# Editing a minibinder against a Rhizoctonia solani lectin domain

The surface covered here belongs to a ricin B lectin domain-containing protein from Rhizoctonia solani. It consists mostly of loops, with a few residues from strands and a helix, and it mixes aromatic, polar and charged side chains.

Target sequence: MGIEPGLYNINNGNNNYAMMMYANNAENIPIVCVPNPNGQTQFTVEESGKGTNRYIIKSDVFKYNVGAAPDNLQKQDYPFTSLEEFEWSIEPAGTDLYKIHIPNMDAYWFLPDGPSETRILIQGAQGRPAEIWKMVKVDTKKSKSYRTHGGKIYLR

The starting binder, 87 residues long: GITLEELKKRAKKNLSETKRYAKRLGVDSDAVDDLYKKLRREIDNIEYEGDDDDDDDNEALLSFVNKLLAKKFAELADEYEKEKARQ

Predicted complex (target, then binder):
């Protein structure tokens, strides 16, 4: 069963969350992983409408897409920031676990060992645990009562 | 749920990390530090009004706060890039 559309932190193993580092009129910035979820680790996942288990992944805070260059993987073997929508296959790999790949290609998200801000790679599947991503739903239940003006909770 | 005090602690941790990310992308360090100091003070000053105290809401509020922090540094980075382009 495919992933329910929604807002997620995208986790790889212990303490690794996909993060859009920063988008300032900048495309082609690699997507990285960091040890803790934060405001830049939240991604909307929406059905593309073009096939089974096909999705658009977009940063919630920056509104930039997560894309790739299927025709240039030798040089750009990583997901990156994009102004254009990119269709990903997100296929079940267990309870709340998924594999993310370029549709119809042996080109899967993989997180190599590394420090904070190690980039996510796109590689052929090798059955490695770091090819599996846990999609952790973000709680968006309540925000309205805290969003008034005049000295209440708003960061300007 | 988390308490307001825990919310503030987590938001300040996120703020420090977001400042570091902005500096790594080459945004002016003094401007980043000034924004950091301002936002840290605003986090410390977050308060509830009335009896609307529901711990379940604080995790959603933390998510909202963290996104606003990231947006503020993105806005700063955009201004920095515009200034570079004018030179």

All structures and binding outcomes below are computed, not measured. Each trial makes a pair of edits to the parent, the best design so far, so an outcome belongs to the pair. Edited residues are always the binder's.

## Trial 1: p.Glu47Leu/p.Lys72Asn

Loop residue Glu47 becomes leucine, and Lys72 in helix 3 becomes asparagine. Their original contacts are unknown, because the starting design cannot be placed reliably on the target.

The resulting design is predicted to be a looser binder than the parent. Its placement is also uncertain, so no contacts explain the result. The starting design stays.

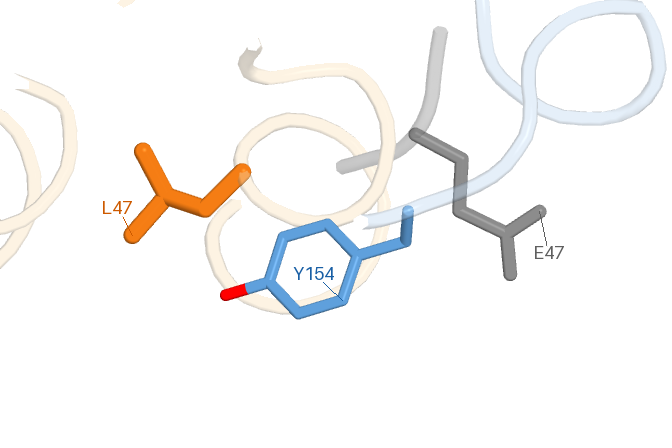
Overlay of p.Glu47Leu near target Tyr154, with the old side chain gray, the new one orange and target residues blue. Here and below, any dashes link polar atoms that lie close in one sampled model; the text counts only contacts that most of the models share.

## Trial 2: p.Lys13Arg/p.Ala60Tyr

Lys13 in helix 1 becomes arginine, keeping its charge, and Ala60 in helix 3 becomes tyrosine. Neither has known contacts.

With these edits, the binder is predicted to grip the target better. Tyr60 rests against target Thr140, Lys142 and Tyr146, while Arg13 grazes target Asn36. The ring may supply useful packing surface, though its effect is not isolated. This design becomes the parent.

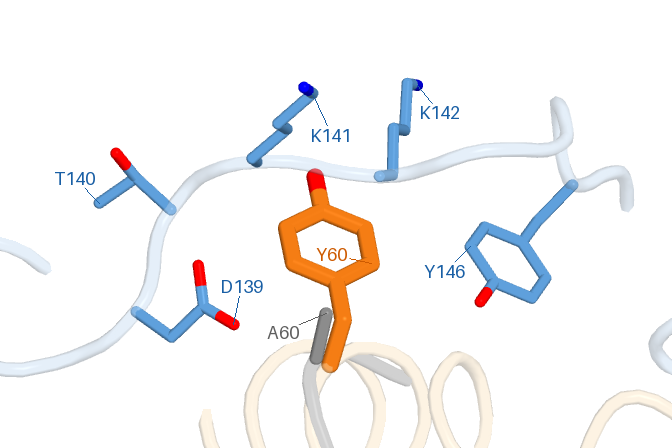
The p.Ala60Tyr edit beside target Asp139 to Lys142 and Tyr146.

## Trial 3: p.Thr18Tyr/p.Asp78Thr

Thr18 in helix 1, which brushes target Gln40, becomes tyrosine. Asp78 in helix 3, lightly touching target Tyr22, Asn24 and Asn25, becomes threonine.

In their presence, predicted binding appears diminished. The binder's position becomes uncertain, so crowding by the larger residue 18 is only a guess. The parent stays.

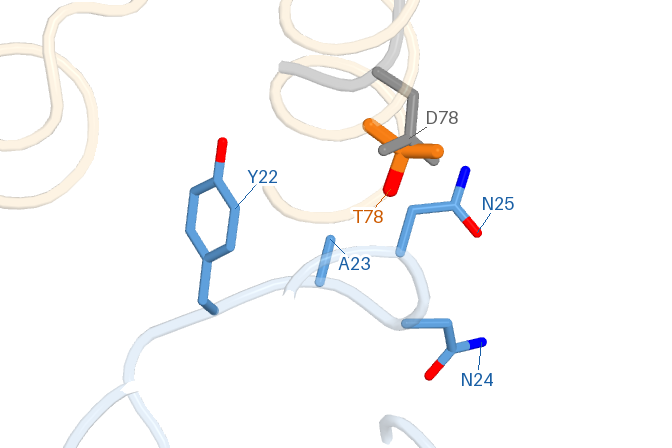
The p.Asp78Thr edit beside target Tyr22 to Asn25.

## Trial 4: p.Asp54Ile/p.Leu68Val

Isoleucine replaces loop residue Asp54, which skims target Ser143 and Lys144. Valine replaces Leu68 in helix 3, which just reaches target Ile153.

For predicted binding, the pair is very harmful and is discarded. No dependable complex emerges. Losing an acid near a lysine may matter, as may valine's weaker preference for helices.

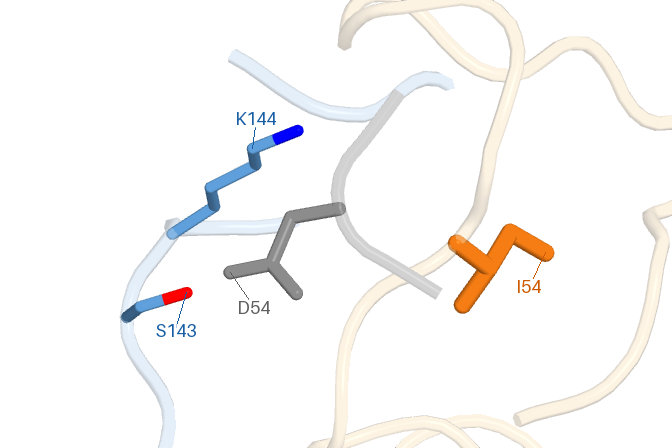
Overlay of p.Asp54Ile near target Ser143 and Lys144.

## Trial 5: p.Asp52Ile/p.Val65Pro

Loop residue Asp52, lying against target Lys144, becomes isoleucine. Val65, in slight contact with target Ile153, becomes proline.

For this pair, computed binding is far lower, with no trustworthy placement. Proline lacks the backbone NH that helices use for hydrogen bonding and could distort helix 3, while isoleucine cannot complement the lysine's charge. Neither edit is kept.

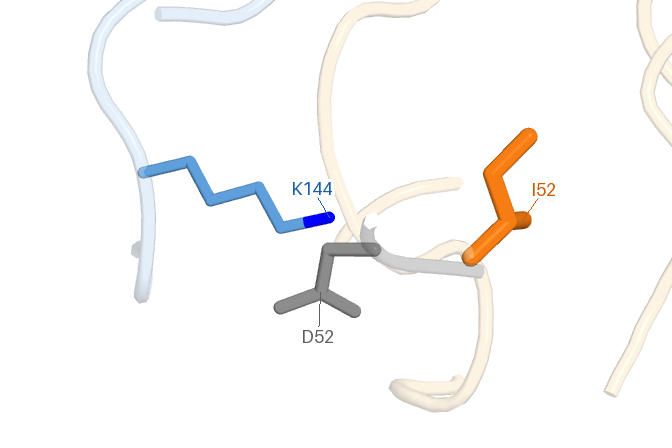
Overlay of p.Asp52Ile near target Lys144.

## Trial 6: p.Glu17Thr/p.Ala74Trp

The binder is changed at Glu17 in helix 1, which grazes target Asn36 and Asn38, and at Ala74 in helix 3, which nestles against target Tyr22 and Phe62.

What follows for predicted binding is impairment, and the new contacts cannot be read reliably. Tryptophan may be too large for a space that fits alanine, and threonine may weaken helix 1. The parent stays.

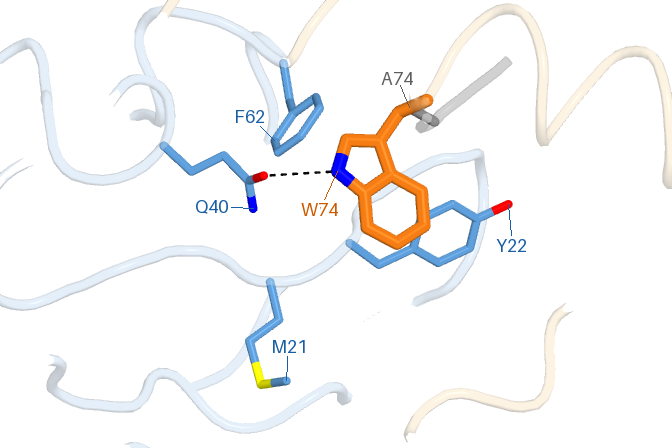
The p.Ala74Trp edit among target Met21, Tyr22, Gln40 and Phe62.

## Trial 7: p.Glu17Thr/p.Leu61Trp

Glu17, near target Asn36 and Asn38, again becomes threonine. Tryptophan now replaces Leu61 in helix 3, which leans on target Tyr146.

The result is a looser predicted binder than the parent, with an unresolved interface, and it is dropped. The threonine shared with trial 6 could explain both losses, but so could each bulky tryptophan.

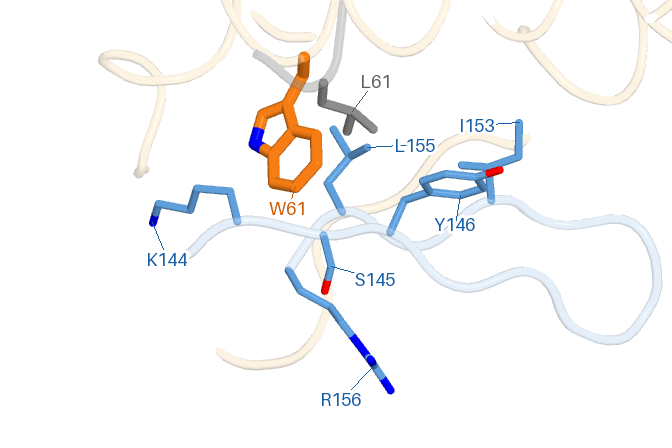
The p.Leu61Trp edit near target Lys144, Tyr146, Ile153 and Leu155.

## Trial 8: p.Thr18Glu/p.Tyr21Trp

Both edits fall in helix 1. Thr18 brushes target Gln40, and Tyr21 lies against target Met19 and Glu117.

With glutamate and tryptophan in their places, the binder is expected to grip the target far better. Glu18 hydrogen-bonds to target Tyr22 through both backbone and side chain. Trp21 spreads across target Met19, Met21, Tyr22, Asn38 and Gln40 and hydrogen-bonds to target Glu117. Its indole plausibly suits this patch by offering the methionines a broad face and the acid an NH donor, though Glu18 may matter as much.

Elsewhere, binder Asn14 gains a hydrogen bond to the backbone of target Pro37, while binder Lys67 loses one to target Gln42. Both edits are carried forward.

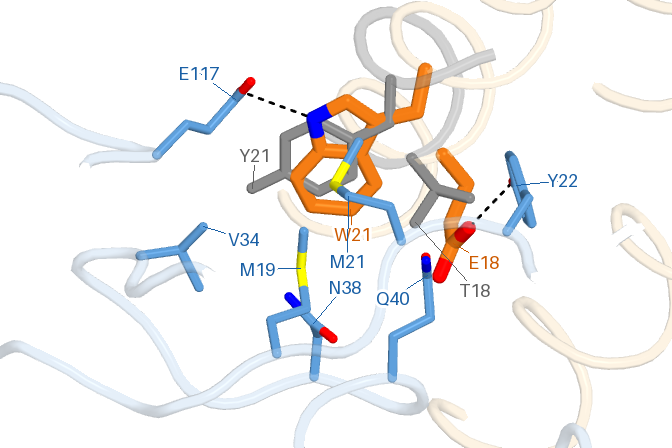
The p.Thr18Glu/p.Tyr21Trp edits among target Met19, Met21, Tyr22, Asn38, Gln40 and Glu117.

## Trial 9: p.Asp57Glu/p.Tyr60Ala

In helix 3, Asp57, resting on target Lys144, becomes glutamate. Tyr60, now covering target Asp139 to Lys142, returns to alanine.

In the presence of these edits, modelled binding appears enhanced. Glu57 contacts target Ser143 and Lys144 and hydrogen-bonds to the serine, probably thanks to its longer reach. Ala60 still meets target Asp139 and Thr140. This becomes the parent, so a residue from an earlier successful pair can prove dispensable.

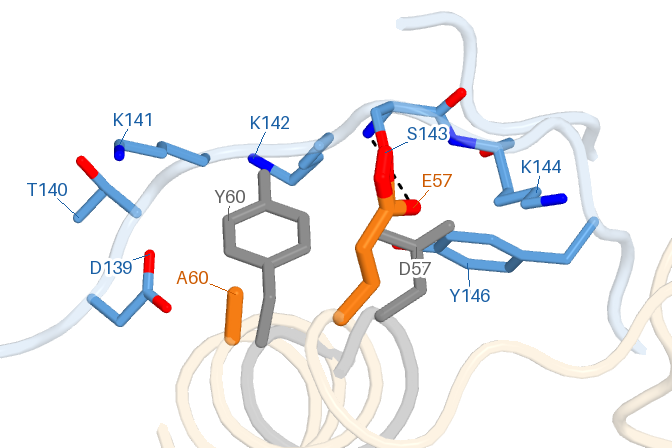
The p.Asp57Glu/p.Tyr60Ala edits along target Asp139 to Lys144 and Tyr146.

## Trial 10: p.Arg24Trp/p.Glu57Gly

Arg24 in helix 1, salt-bridged to target Glu117, becomes tryptophan. Glu57, engaging target Ser143 and Lys144, becomes glycine.

For computed binding, these edits are severely harmful, leaving no credible arrangement to inspect. Glycine has no side chain to reach the serine and tends to loosen helices, while tryptophan swaps charge for bulk. Either could be responsible, and the parent stays.

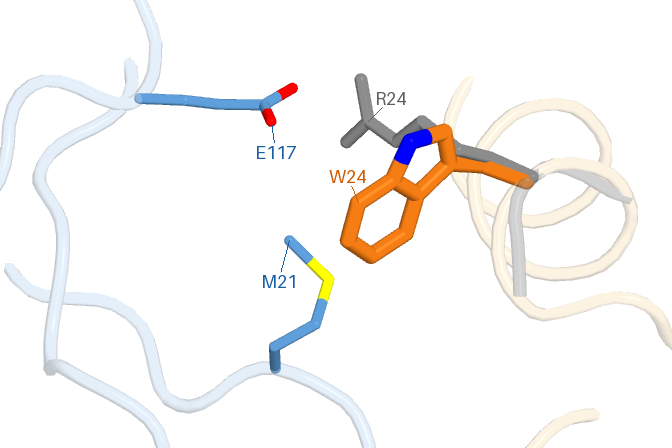
Overlay of p.Arg24Trp near target Met21 and Glu117.

## Trial 11: p.Glu18Asn/p.Glu57Asn

Asparagine replaces both Glu18, hydrogen-bonded to target Tyr22, and Glu57, hydrogen-bonded to target Ser143.

For this pair, predicted binding is much lower. Asn18 only skims target Gln40, and Asn57 keeps only target Lys144. Binder Asn14 also loses its hold on target Pro37 and Asn38. The shorter, neutral side chains seem unable to sustain the glutamates' hydrogen bonds. The parent stays.

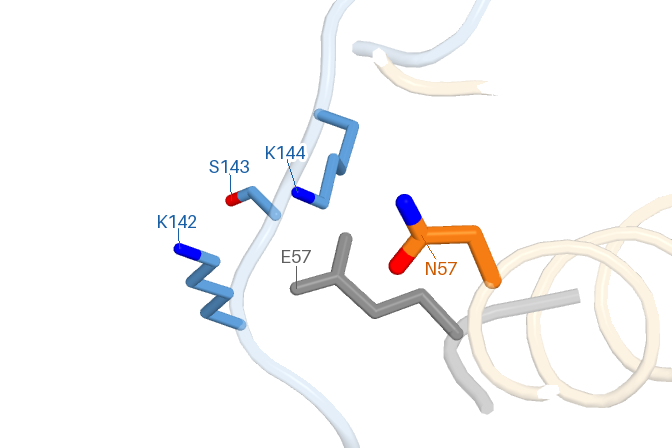
The p.Glu57Asn edit beside target Lys142, Ser143 and Lys144.

## Trial 12: p.Arg24Asn/p.Asp78Ala

The binder is changed at Arg24, which pairs with target Glu117, and at Asp78, which brushes target Asn24 and Asn25.

What follows for predicted binding is essentially no net effect. Binder Asn24 finds no lasting partner, and Ala78 grazes target Asn24. The salt bridge seems expendable, perhaps because the parent's Arg20 also pairs with target Glu117. Its loss alone is therefore unlikely to explain trial 10. The parent is retained.

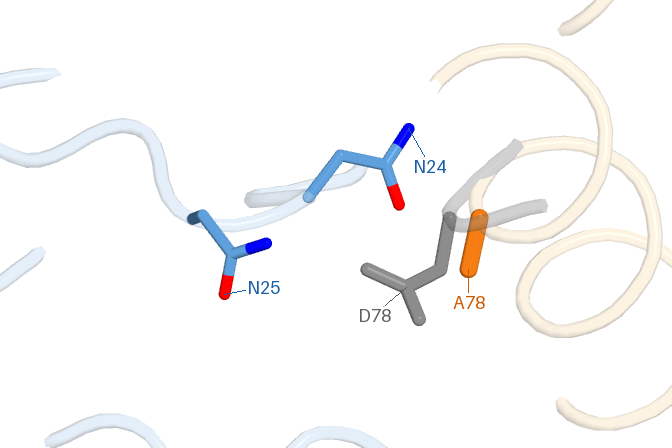
The p.Asp78Ala edit beside target Asn24 and Asn25.

## Trial 13: p.Asn14Asp/p.Asp54Asn

Asn14 in helix 1, which hydrogen-bonds to the backbone of target Pro37 and touches target Asn38, becomes aspartate. Asp54, just reaching target Lys144, becomes asparagine.

The resulting binder is predicted to be far looser than the parent and is dropped. Its placement is uncertain, but chemistry suggests a reason: proline's backbone carbonyl needs a donor, which asparagine has and aspartate lacks. Removing the charge at position 54, as in trial 4, may also contribute.

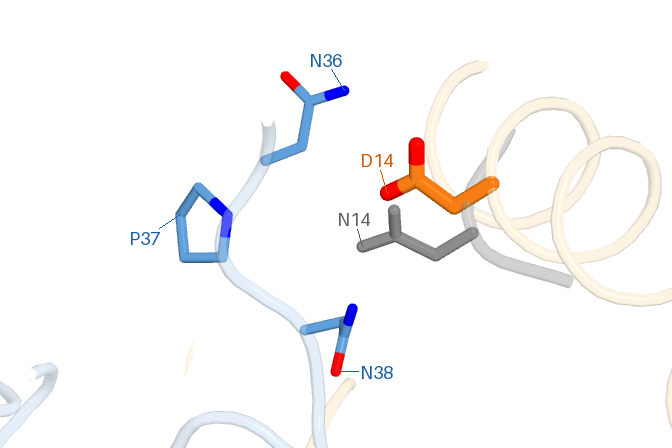
Overlay of p.Asn14Asp near target Asn36, Pro37 and Asn38.

## Trial 14: p.Arg13Gln/p.Lys67Met

Arg13, lightly touching target Asn36, becomes glutamine. Lys67 in helix 3, which forms a salt bridge with target Asp60 and leans on target Val61, becomes methionine.

With these edits, the binder is predicted to grip about the same. Gln13 has no stable contact, Met67 skims target Gly39, Gln42 and Val61, and binder Glu57 loses its hydrogen bond to target Ser143. Binder Glu17 no longer sits close to the like-charged target Glu117, which may offset the losses. The parent stays.

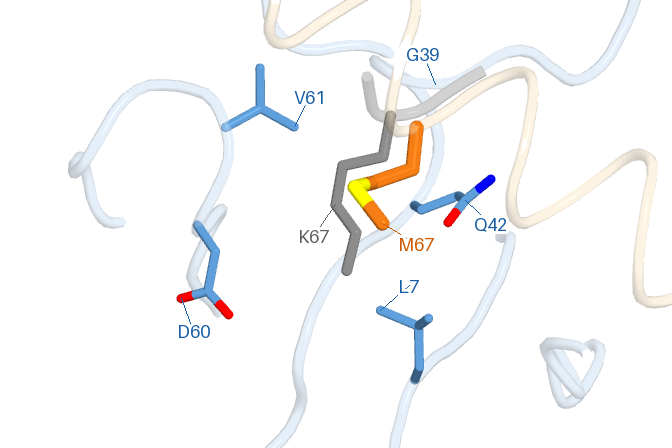
The p.Lys67Met edit among target Gly39, Gln42, Asp60 and Val61.

## Trial 15: p.Glu49Met/p.Phe64Ile

Loop residue Glu49, without a regular target partner, becomes methionine. Phe64 in helix 3, lying on target Lys142, becomes isoleucine.

In their presence, computed binding appears largely unaffected. Met49 makes a backbone-to-backbone hydrogen bond with target Ser145 and rests against target Arg147, while Ile64 only brushes target Thr140 and Leu155. Binder Tyr48 loses contact with target Lys144. Gains and losses may cancel, and neither edit is kept.

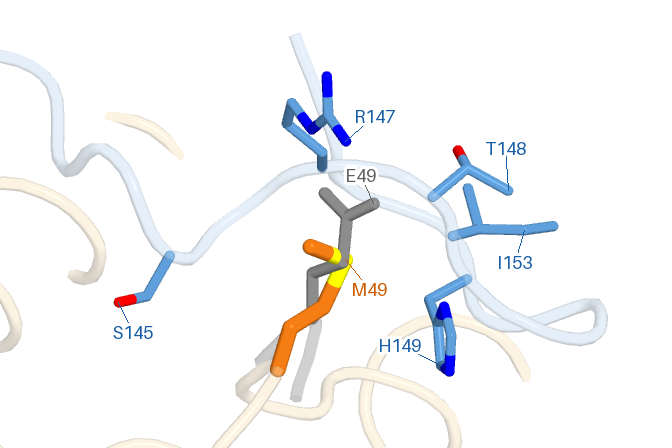
The p.Glu49Met edit near target Ser145, Arg147, Thr148, His149 and Ile153.

## Trial 16: p.Glu18Ser/p.Ala60Leu

Serine replaces Glu18, the partner of target Tyr22. Leucine replaces Ala60, which sits against target Asp139 and Thr140.

For predicted binding, the pair is very harmful, and the complex becomes uncertain. Serine may be too short to reproduce glutamate's hydrogen bonding. Leucine may also fit poorly, although bulk alone is a weak explanation, since tyrosine fits there in earlier parents. The parent stays.

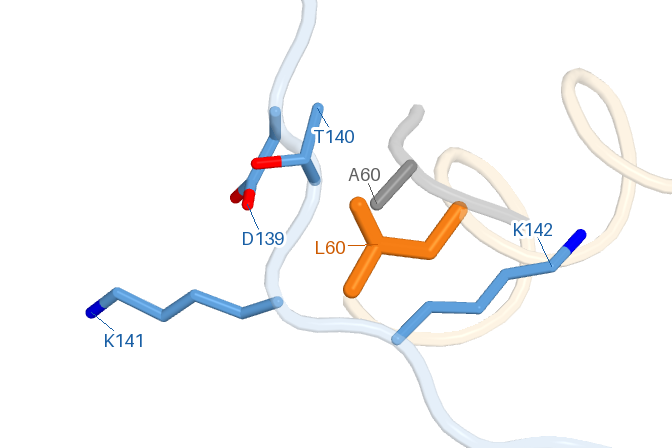
The p.Ala60Leu edit beside target Asp139 to Lys142.

## The resulting design

The overall best is the design from trial 9, which differs from the start by p.Lys13Arg/p.Thr18Glu/p.Tyr21Trp/p.Asp57Glu. It is predicted to bind far better than the start, through a confidently modelled interface.

Final sequence: GITLEELKKRAKRNLSEEKRWAKRLGVDSDAVDDLYKKLRREIDNIEYEGDDDDDDENEALLSFVNKLLAKKFAELADEYEKEKARQ

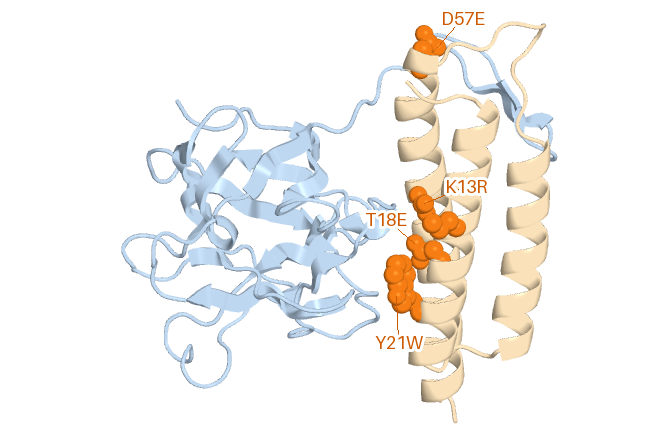
The whole final complex, with the target pale blue, the binder pale orange and side chains that differ from the start as orange spheres.

## What this target wants from a binder

On binder helix 1, the predictions favor tryptophan at position 21, covering target Met19 and Met21 and donating a hydrogen bond to target Glu117. They pair it with glutamate at 18 to reach target Tyr22, and a donor such as asparagine at 14 for the backbone of target Pro37.

On helix 3 and the preceding loop, they favor glutamate at 57 and aspartates at 52 and 54, near target Ser143 and Lys144. Modest nonpolar side chains complete the fit: alanine suffices at 60, leucine at 61 meets target Tyr146, and alanine at 74 meets target Phe62. The salt bridges from binder positions 24 and 67 appear replaceable.

Because every edit comes in a pair, these preferences remain inferences. With that caution, the predictions favor avoiding short neutral residues at 18 and 57, tyrosine at 18, aspartate at 14, tryptophan at 61 or 74, loss of the acids at 52 and 54, and proline or glycine within helix 3.